# Substitutions in a nanobody against phosphoglycerate mutase

The target is phosphoglycerate mutase from Actinomycetaceae: MTEPATSSPATVTAPASDTNFAVETHDDGANRIVFVRHGQTDYNVERRFQGVIDRPLNTCGRKQAERAGEVLAKRVLSRSAQVGVSVASQTSNKVVIVCSPLSRASETAELMAGVFRAQGGDVEGPIVDERLIERNYGLFEGLTLPEAREKYPDLVDAWRQTGESGEASIEPSDVVGARVRDATFEAARQAPSDATVIVVAHGAAILRGLITCMGLNPLEFDAMRGLDNCHWSELVRVGGGGSGASGAPSFRLAAHNIGYREDVLGA

The starting nanobody, numbered sequentially like the target: QLQLVESGGGLVQAGGSLRLSCTASGSVSFMGWFRQGPGKEREFVAYIFVRVGSTYYADSVKGRFTISRDNAKNTLYLQMNSLKSEDTAVYYCAAIGSSGEEGFVWGKGTRVTVSS

In silico complex, binder last:
């Protein structure tokens, strides 16, 4: 007695009458957003707080950026290269890349742009948006956790309990999320609807941005881990974004913390 | 070397208003205000991003404080309205210079005292 197929097709055909004319030819900007964390730096290896302090990619980080670019290009571009296929998401090789002003992120973005172009991508950017800068870690900038505990034990204890410390001059998570969302949604709104928007930024910034883009509060929602270096997460637009909520598009998380590693990609 | 000079601090009654100013000596990517109350470490108050003009505020000051910038004068402002005793602090201007390697560069601060 199996009835799952009967209920599934019936519900799919119901919503054509009242959900707006999704068949409108006018676009609302990009429907796909990919967040990429910058490649490795020496501060990552040393486990130092790395916020607004500007540290360059190391040799490993540059290799990560190139390899991530190769893998991500196959995900984004190769579907549009299929001959005769009218899959809308695969008919476009358009990519818009926006990035943080910090060198580790902007260099990751430049390396990825080069890889995308070499594989036939129509790349706009990288475009620097200063709102994509990393979370400011205040008094902890440049310190390892043991150094921060020695210098500011009470502030470290407070920060570890909630992830917040205004007293340590650490930027509030909701402020980080709001500025990353604003930069991301503006980039998506201005991009063609068939473009993929690539946002190259930082661990704390991307995490709070993802949470905020999904309509959640990063001060309250803590069920997601951050990205590894040169891993990415993907948001997809759902339903009547521009016609539904005034100025507030709706996105859902389609993939989280994906990247090049033998044990992750099934090499 | 980027230098930041604050001014406009003073004594004000609760419910009153005050405007702080900060002039930067060189190019900045964004600017902000932090404050340090008695017995506390510095805390975030507001940011402004120079090129895009976007502003962001701590919850404790939303609706009462307004950050703005005069690009021609390279000057950052903080308009503080409906002041409360909890707003008593030394207010620091902060900015990231063109390199960014040192994190925020800080001004010397300007004191605001809100009396009841």
């Amino acid at each position: 007695m199996t009835e799952p197929a009967t209920s599934s097709p019936a519900t799919v055909t119901a919503p054509a009458s009242d959900t707006n004319f999704a068949v409108e030819t006018h676009d609302d900007g990009a429907n796909r957003i990919v967040f990429v964390r910058h490649g490795q730096t020496d501060y990552n290896v040393e486990r130092r707080f790395q916020g607004v302090i500007d540290r360059p990619l190391n040799t490993c980080g540059r290799k990560q950026a190139e390899r991530a670019g190769e893998v991500l290009a196959k995900r984004v571009l190769s579907r549009s290269a299929q001959v005769g296929v009218s899959v809308a998401s695969q008919t476009s090789n358009k990519v818009v890349i926006v990035c943080s002003p910090l060198s580790r992120a902007s260099e990751t973005a430049e390396l990825m742009a080069g890889v995308f172009r070499a594989q036939g991508g129509d790349v706009e950017g990288p475009i620097v948006d200063e709102r994509l800068i990393e979370r400011n870690y205040g008094l902890f900038e440049g310190l390892t956790l043991p150094e921060a505990r020695e210098k500011y034990p009470d502030l470290v204890d407070a920060w570890r309990q909630t992830g917040e410390s205004g007293e340590a001059s650490i930027e509030p998570s909701d402020v980080v999320g709001a500025r990353v969302r604003d930069a991301t949604f503006e980039a998506a709104r201005q991009a063609p609807s068939d473009a993929t928007v690539i946002v190259v930024a930082h661990g704390a910034a991307i995490l709070r941005g993802l949470i905020t883009c999904m309509g959640l509060n990063p001060l309250e929602f803590d069920a997601m881990r951050g990205l590894d270096n040169c891993h990415w997460s993907e948001l997809v637009r759902v339903g009547g974004g521009g016609s539904g909520a005034s100025g507030a598009p709706s996105f859902r998380l389609a993939a989280h913390n994906i990247g090049y590693r033998e044990d992750v990609l099934g090499a | 070397q980027l230098q930041l000079v604050e001014s406009g601090g003073g004594l004000v009654q609760a419910g009153g208003s005050l405007r702080l100013s900060c002039t930067a000596s060189g190019s900045v990517s964004f600017m902000g205000w932090f404050r340090q109350g008695p017995g506390k470490e510095r805390e975030f108050v507001a940011y402004i991003f120079v090129r895009v003009g976007s502003t962001y505020y701590a919850d404790s000051v939303k609706g009462r404080f307004t950050i703005s910038r005069d690009n021609a004068k390279n000057t950052l402002y903080l308009q503080m309205n409906s002041l409360k005793s909890e707003d008593t602090a030394v207010y620091y201007c902060a900015a990231i210079g063109s390199s960014g390697e040192e994190g925020f560069v800080w001004g010397k601060g300007t004191r605001v005292t809100v009396s009841s």

All structures and binding outcomes here are computed predictions, not measurements.

## Tyr56Phe

Problem: Would you estimate that the binder substitution Tyr56Phe strengthens, weakens or preserves binding?

Solution: It greatly weakens predicted binding. Tyr56 rests against Ala178 and Arg179 on a target helix and hydrogen-bonds to nearby Asp182. Phenylalanine keeps the ring but lacks the hydroxyl, and the binder can no longer be placed reliably, which suggests that the hydrogen bond matters. The starting design remains the running best.

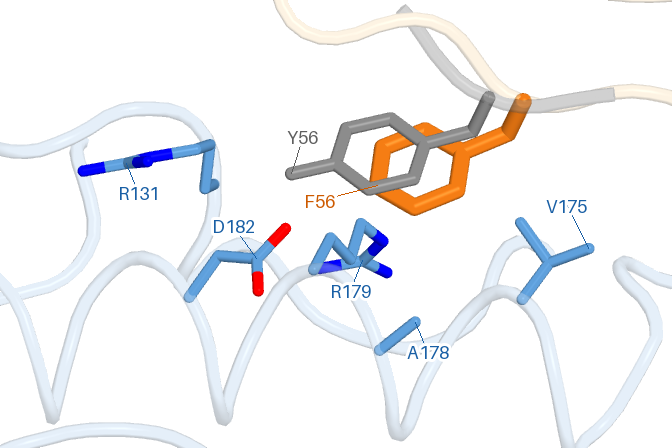
Tyr56Phe beside target Ala178, Arg179 and Asp182, with the old side chain gray, the new one orange and target residues blue. Only one of the repeated predictions is pictured each time, with dashes for its possible hydrogen bonds; the text counts only contacts that most of the models share.

## Gly103Asp

Problem: Does the Gly103Asp design enhance binding?

Solution: No, it is predicted to reduce binding. Gly103 grazes target Val52, while aspartate only grazes target Ile53. A charge beside these hydrophobic loop residues may be costly, or the binder may need glycine's flexibility. Gly103 stays.

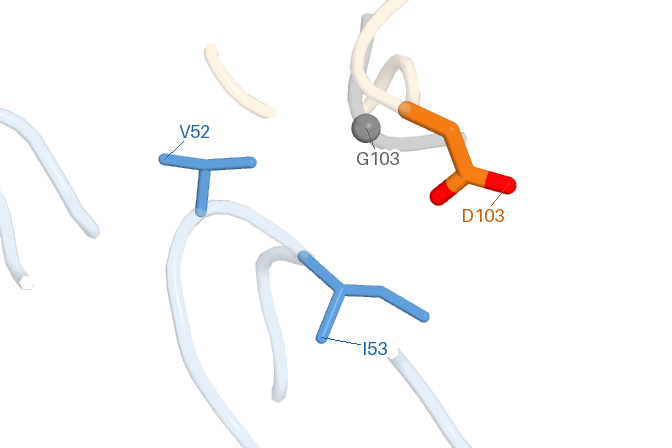
Gly103Asp with target Val52 and Ile53.

## Arg51Leu

Problem: What does Arg51Leu do to binding?

Solution: It impairs modelled binding. Leucine keeps the packing and backbone hydrogen bond with target Glu130, but cannot form arginine's salt bridge to it. Losing that charge pair is the likely cost, and Arg51 is retained.

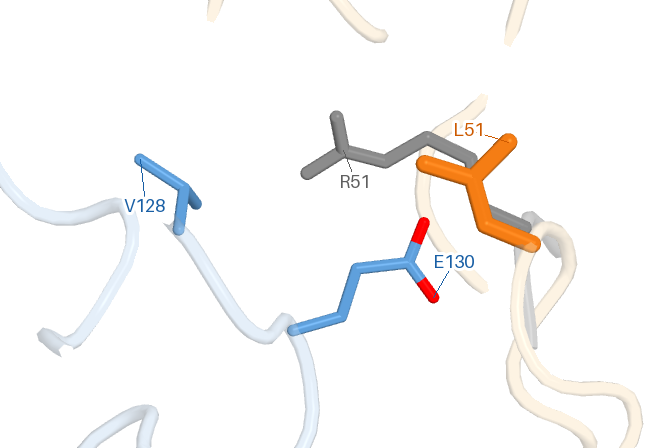
Arg51Leu with target Val128 and Glu130.

## Phe49Lys

Problem: Is Phe49Lys likely to strengthen, weaken or preserve binding?

Solution: It weakens binding sharply, by this prediction. Phe49 lies against the target's helical residues Glu130, Arg131 and Arg179, whereas the lysine design finds no dependable binding position. Although those neighbours are charged, their carbon stems probably suit a flat, nonpolar ring better than another charge. Phe49 stays.

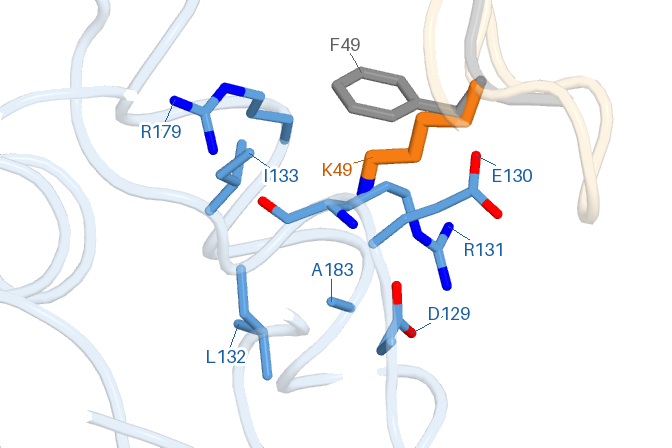
Phe49Lys overlaid on the earlier pose, near target Glu130, Arg131 and Arg179.

## Phe49His, Tyr56Ala and Phe104Leu

Problem: Does combining Phe49His, Tyr56Ala and Phe104Leu enhance binding?

Solution: No, predicted binding falls steeply, and the design is dropped. It alters both rings that meet the target helices, plus Phe104, which touches target Asn136. The new pose is too uncertain to show contacts. A more polar ring at 49 and no ring at 56 are plausible causes, but their effects cannot be separated.

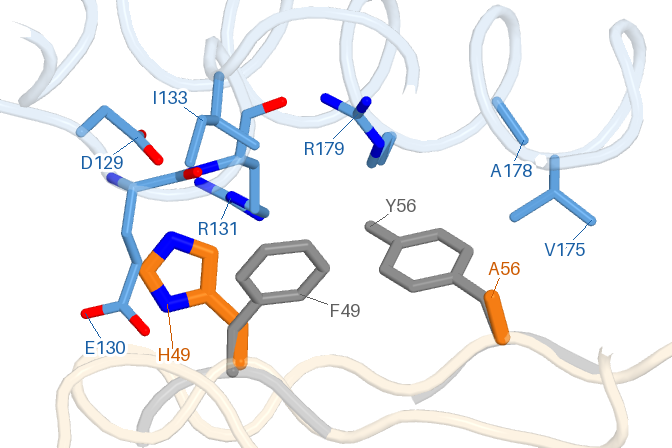
Phe49His and Tyr56Ala overlaid on the earlier pose, near target Glu130, Arg131, Ala178 and Arg179.

## Ser29Ile

Problem: How does Ser29Ile affect binding?

Solution: It enhances predicted binding. Serine hardly reaches target Glu130, while isoleucine settles against it, probably covering more of the glutamate's carbon stem. This design becomes the running best.

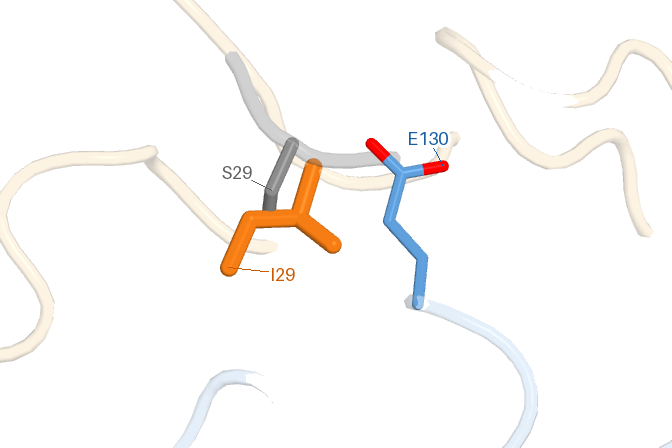
Ser29Ile with target Glu130.

## Gly100Leu, Glu101Lys and Phe104Leu

Problem: Do you expect Gly100Leu, Glu101Lys and Phe104Leu together to strengthen, weaken or preserve binding?

Solution: They strengthen it, by the computed estimate. Gly100 only brushes target Val52 and Asp54, but Leu100 nestles against the target's loop residues Asp54, Pro101 and Leu102. Binder position 101 has no consistent contact before or after. Leu104 touches target Val52 and Asn136 lightly, where Phe104 sits against Asn136, and binder Val50 and Arg51 lose their backbone hydrogen bonds to target Glu130.

The new packing may outweigh these losses, though no design isolates it. All three substitutions enter the running best.

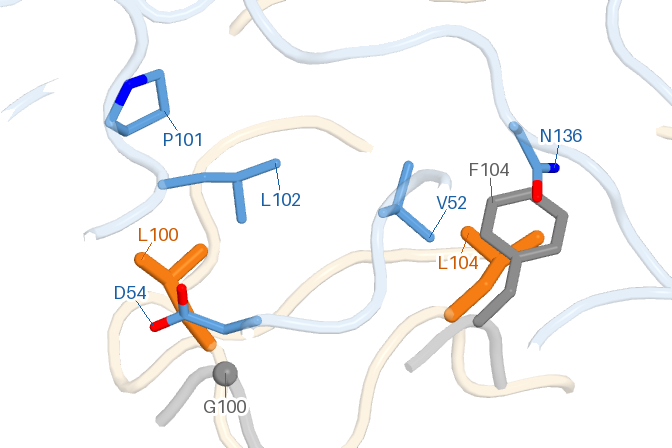
Gly100Leu and Phe104Leu with target Val52, Asp54, Pro101, Leu102 and Asn136.

## Tyr56Lys

Problem: Does Tyr56Lys enhance binding to the target?

Solution: No, it greatly reduces modelled binding. In the running best, Tyr56 lies along target Ala178, Arg179 and Asp182 and hydrogen-bonds to the last. Lysine could in principle pair with that aspartate, yet no reliable complex emerges. The site seems to need ring and hydroxyl together, and Tyr56 stays.

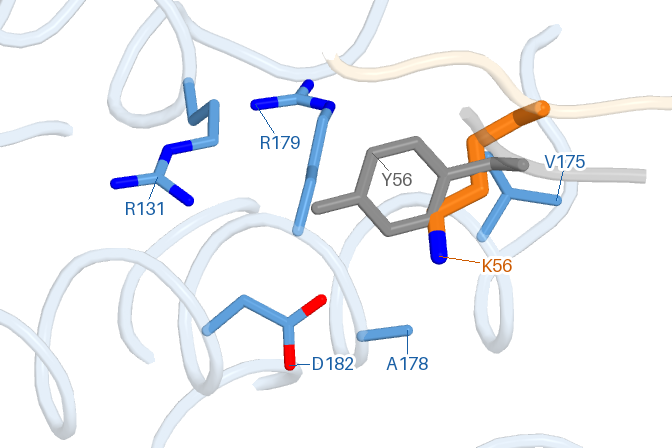
Tyr56Lys with target Ala178, Arg179 and Asp182.

## Ile96Trp

Problem: Can you explain what Ile96Trp does to binding?

Solution: It impairs predicted binding. Ile96 contacts target Val52, while tryptophan reaches target Leu102 and Ile133 instead. Binder Leu100 loses its own contact with Leu102, so the bulky ring may compete for the same space. Ile96 is kept.

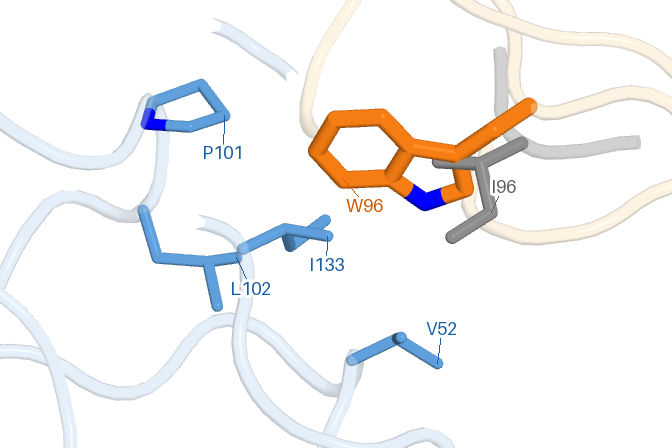
Ile96Trp with target Val52, Pro101, Leu102 and Ile133.

## Phe30Met

Problem: What is your best estimate: does Phe30Met strengthen, weaken or preserve binding?

Solution: It strengthens binding, by this prediction. Phe30 touches target Ile133 in the starting design but has no stable contact in the running best, and methionine makes none either. Elsewhere, binder Glu41 gains hydrogen bonds to the backbone of target Gly166 and Glu167. Local contacts do not explain the gain, which may be indirect. Met30 is carried forward.

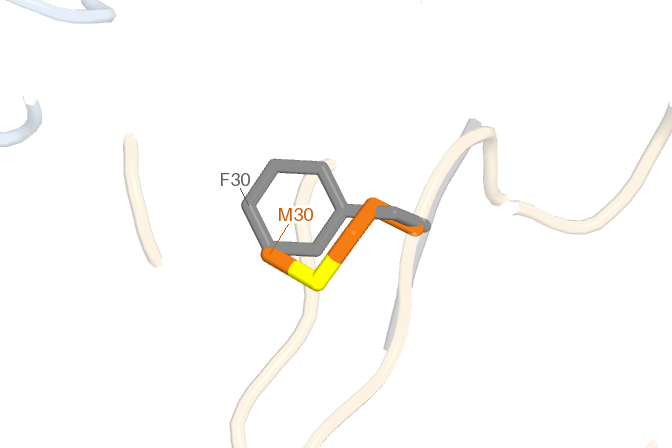
Phe30Met, with no target residue close enough to draw.

## Lys101Ala

Problem: Does the Lys101Ala design enhance binding?

Solution: No, predicted binding is essentially unaltered. Lys101 now skims target Ile53, and alanine makes no lasting contact, so the lysine side chain appears to contribute little. The running best keeps Lys101.

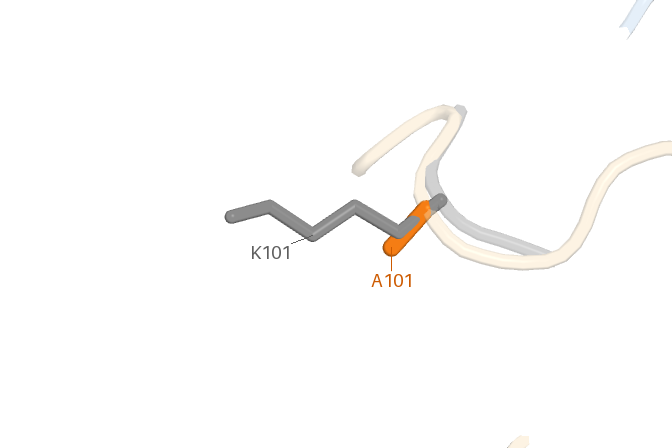
Lys101Ala, with no target residue near enough to show.

## Tyr56Asp, Ile96Trp and Leu100Met

Problem: What do Tyr56Asp, Ile96Trp and Leu100Met together do to binding?

Solution: They severely impair modelled binding, and none is kept. The running best has Tyr56 bonded to target Asp182, Ile96 against target Val52, and Leu100 on its loop patch with a backbone hydrogen bond to target Asp54. The new design has no trustworthy pose. Asp56 may repel target Asp182, and Ile96Trp is unfavorable alone, but methionine's share is unknown.

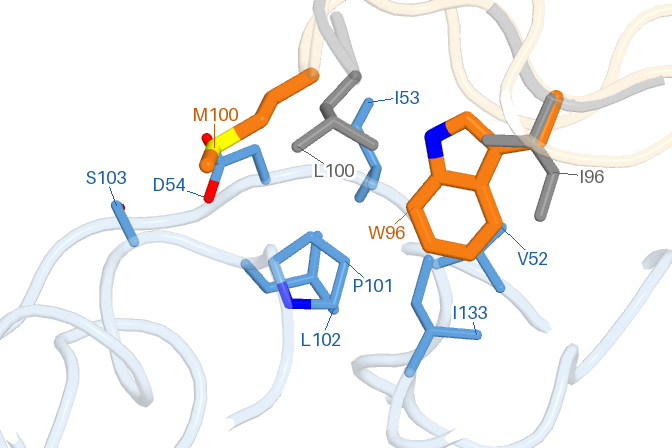
Leu100Met and Ile96Trp overlaid on the earlier pose, near target Val52, Asp54, Pro101 and Leu102.

## Phe49His, Leu100Asn and Gly103Tyr

Problem: Would Phe49His, Leu100Asn and Gly103Tyr together strengthen, weaken or preserve binding?

Solution: They weaken it greatly, by the computed estimate. More polar residues replace Phe49 at the target helices and Leu100 at the target loops, while tyrosine adds bulk where Gly103 skims target Val52 and Ile53. The binder's placement becomes uncertain. Lost packing or crowding could be responsible, but no single substitution can be blamed. The running best stands.

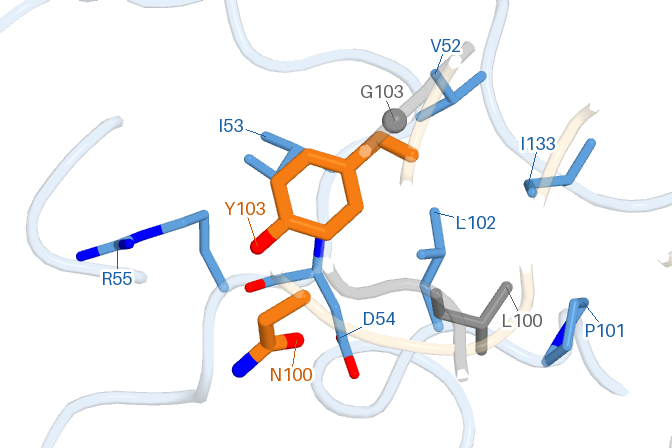
Leu100Asn and Gly103Tyr overlaid on the earlier pose, near target Val52, Ile53, Asp54, Pro101 and Leu102.

## Ile96Val

Problem: Does Ile96Val enhance binding?

Solution: No, predicted binding is about the same. Valine, one carbon smaller, trades packing against target Val52 for light touches on that residue and target Ile133. Binder Arg51 regains a backbone hydrogen bond to target Glu130 but loses its salt bridge. These changes may roughly cancel, and Ile96 stays.

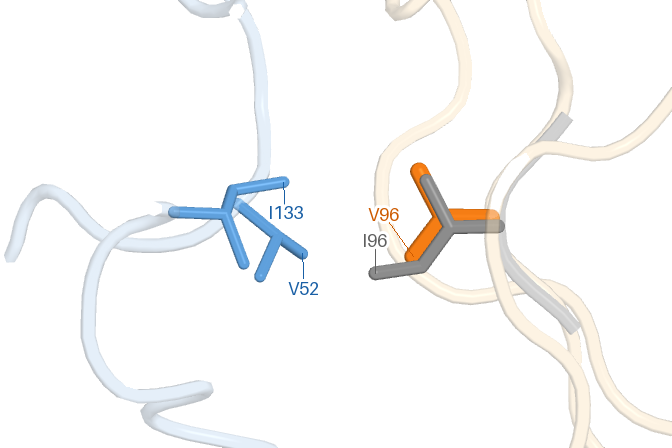
Ile96Val with target Val52 and Ile133.

## What this target wants from a binder

The best design overall carries Ser29Ile, Phe30Met, Gly100Leu, Glu101Lys and Phe104Leu. Its interface is confidently modelled, and it is predicted to bind far better than the start.

Its sequence: QLQLVESGGGLVQAGGSLRLSCTASGSVIMMGWFRQGPGKEREFVAYIFVRVGSTYYADSVKGRFTISRDNAKNTLYLQMNSLKSEDTAVYYCAAIGSSLKEGLVWGKGTRVTVSS

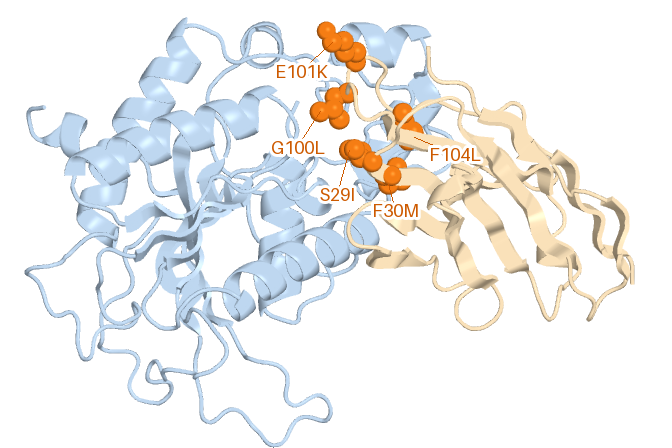
The final complex, with the target pale blue, the binder pale orange and side chains that differ from the start as orange spheres.

At the target helices, the predictions favor two aromatic binder residues: Phe49 against Glu130, Arg131 and Arg179, and Tyr56 with its hydroxyl available to Asp182. Around target Glu130, they favor a positive Arg51 and a hydrophobic Ile29.

At the target loops, they favor a modest aliphatic residue, isoleucine or valine, at binder position 96, and glycine over aspartate at 103. Binder Leu100 covers target Asp54, Pro101 and Leu102, and Leu104 ends up against target Asn136, although both are supported only as part of a combination. Binder position 101 accepts lysine or alanine, and methionine is preferred to phenylalanine at 30 for reasons that remain unclear.

The predictions argue most strongly against replacing Tyr56, even with phenylalanine, and against lysine at 49. They also discourage leucine at 51 and tryptophan at 96. Histidine at 49 is suspect, but appears only alongside other substitutions.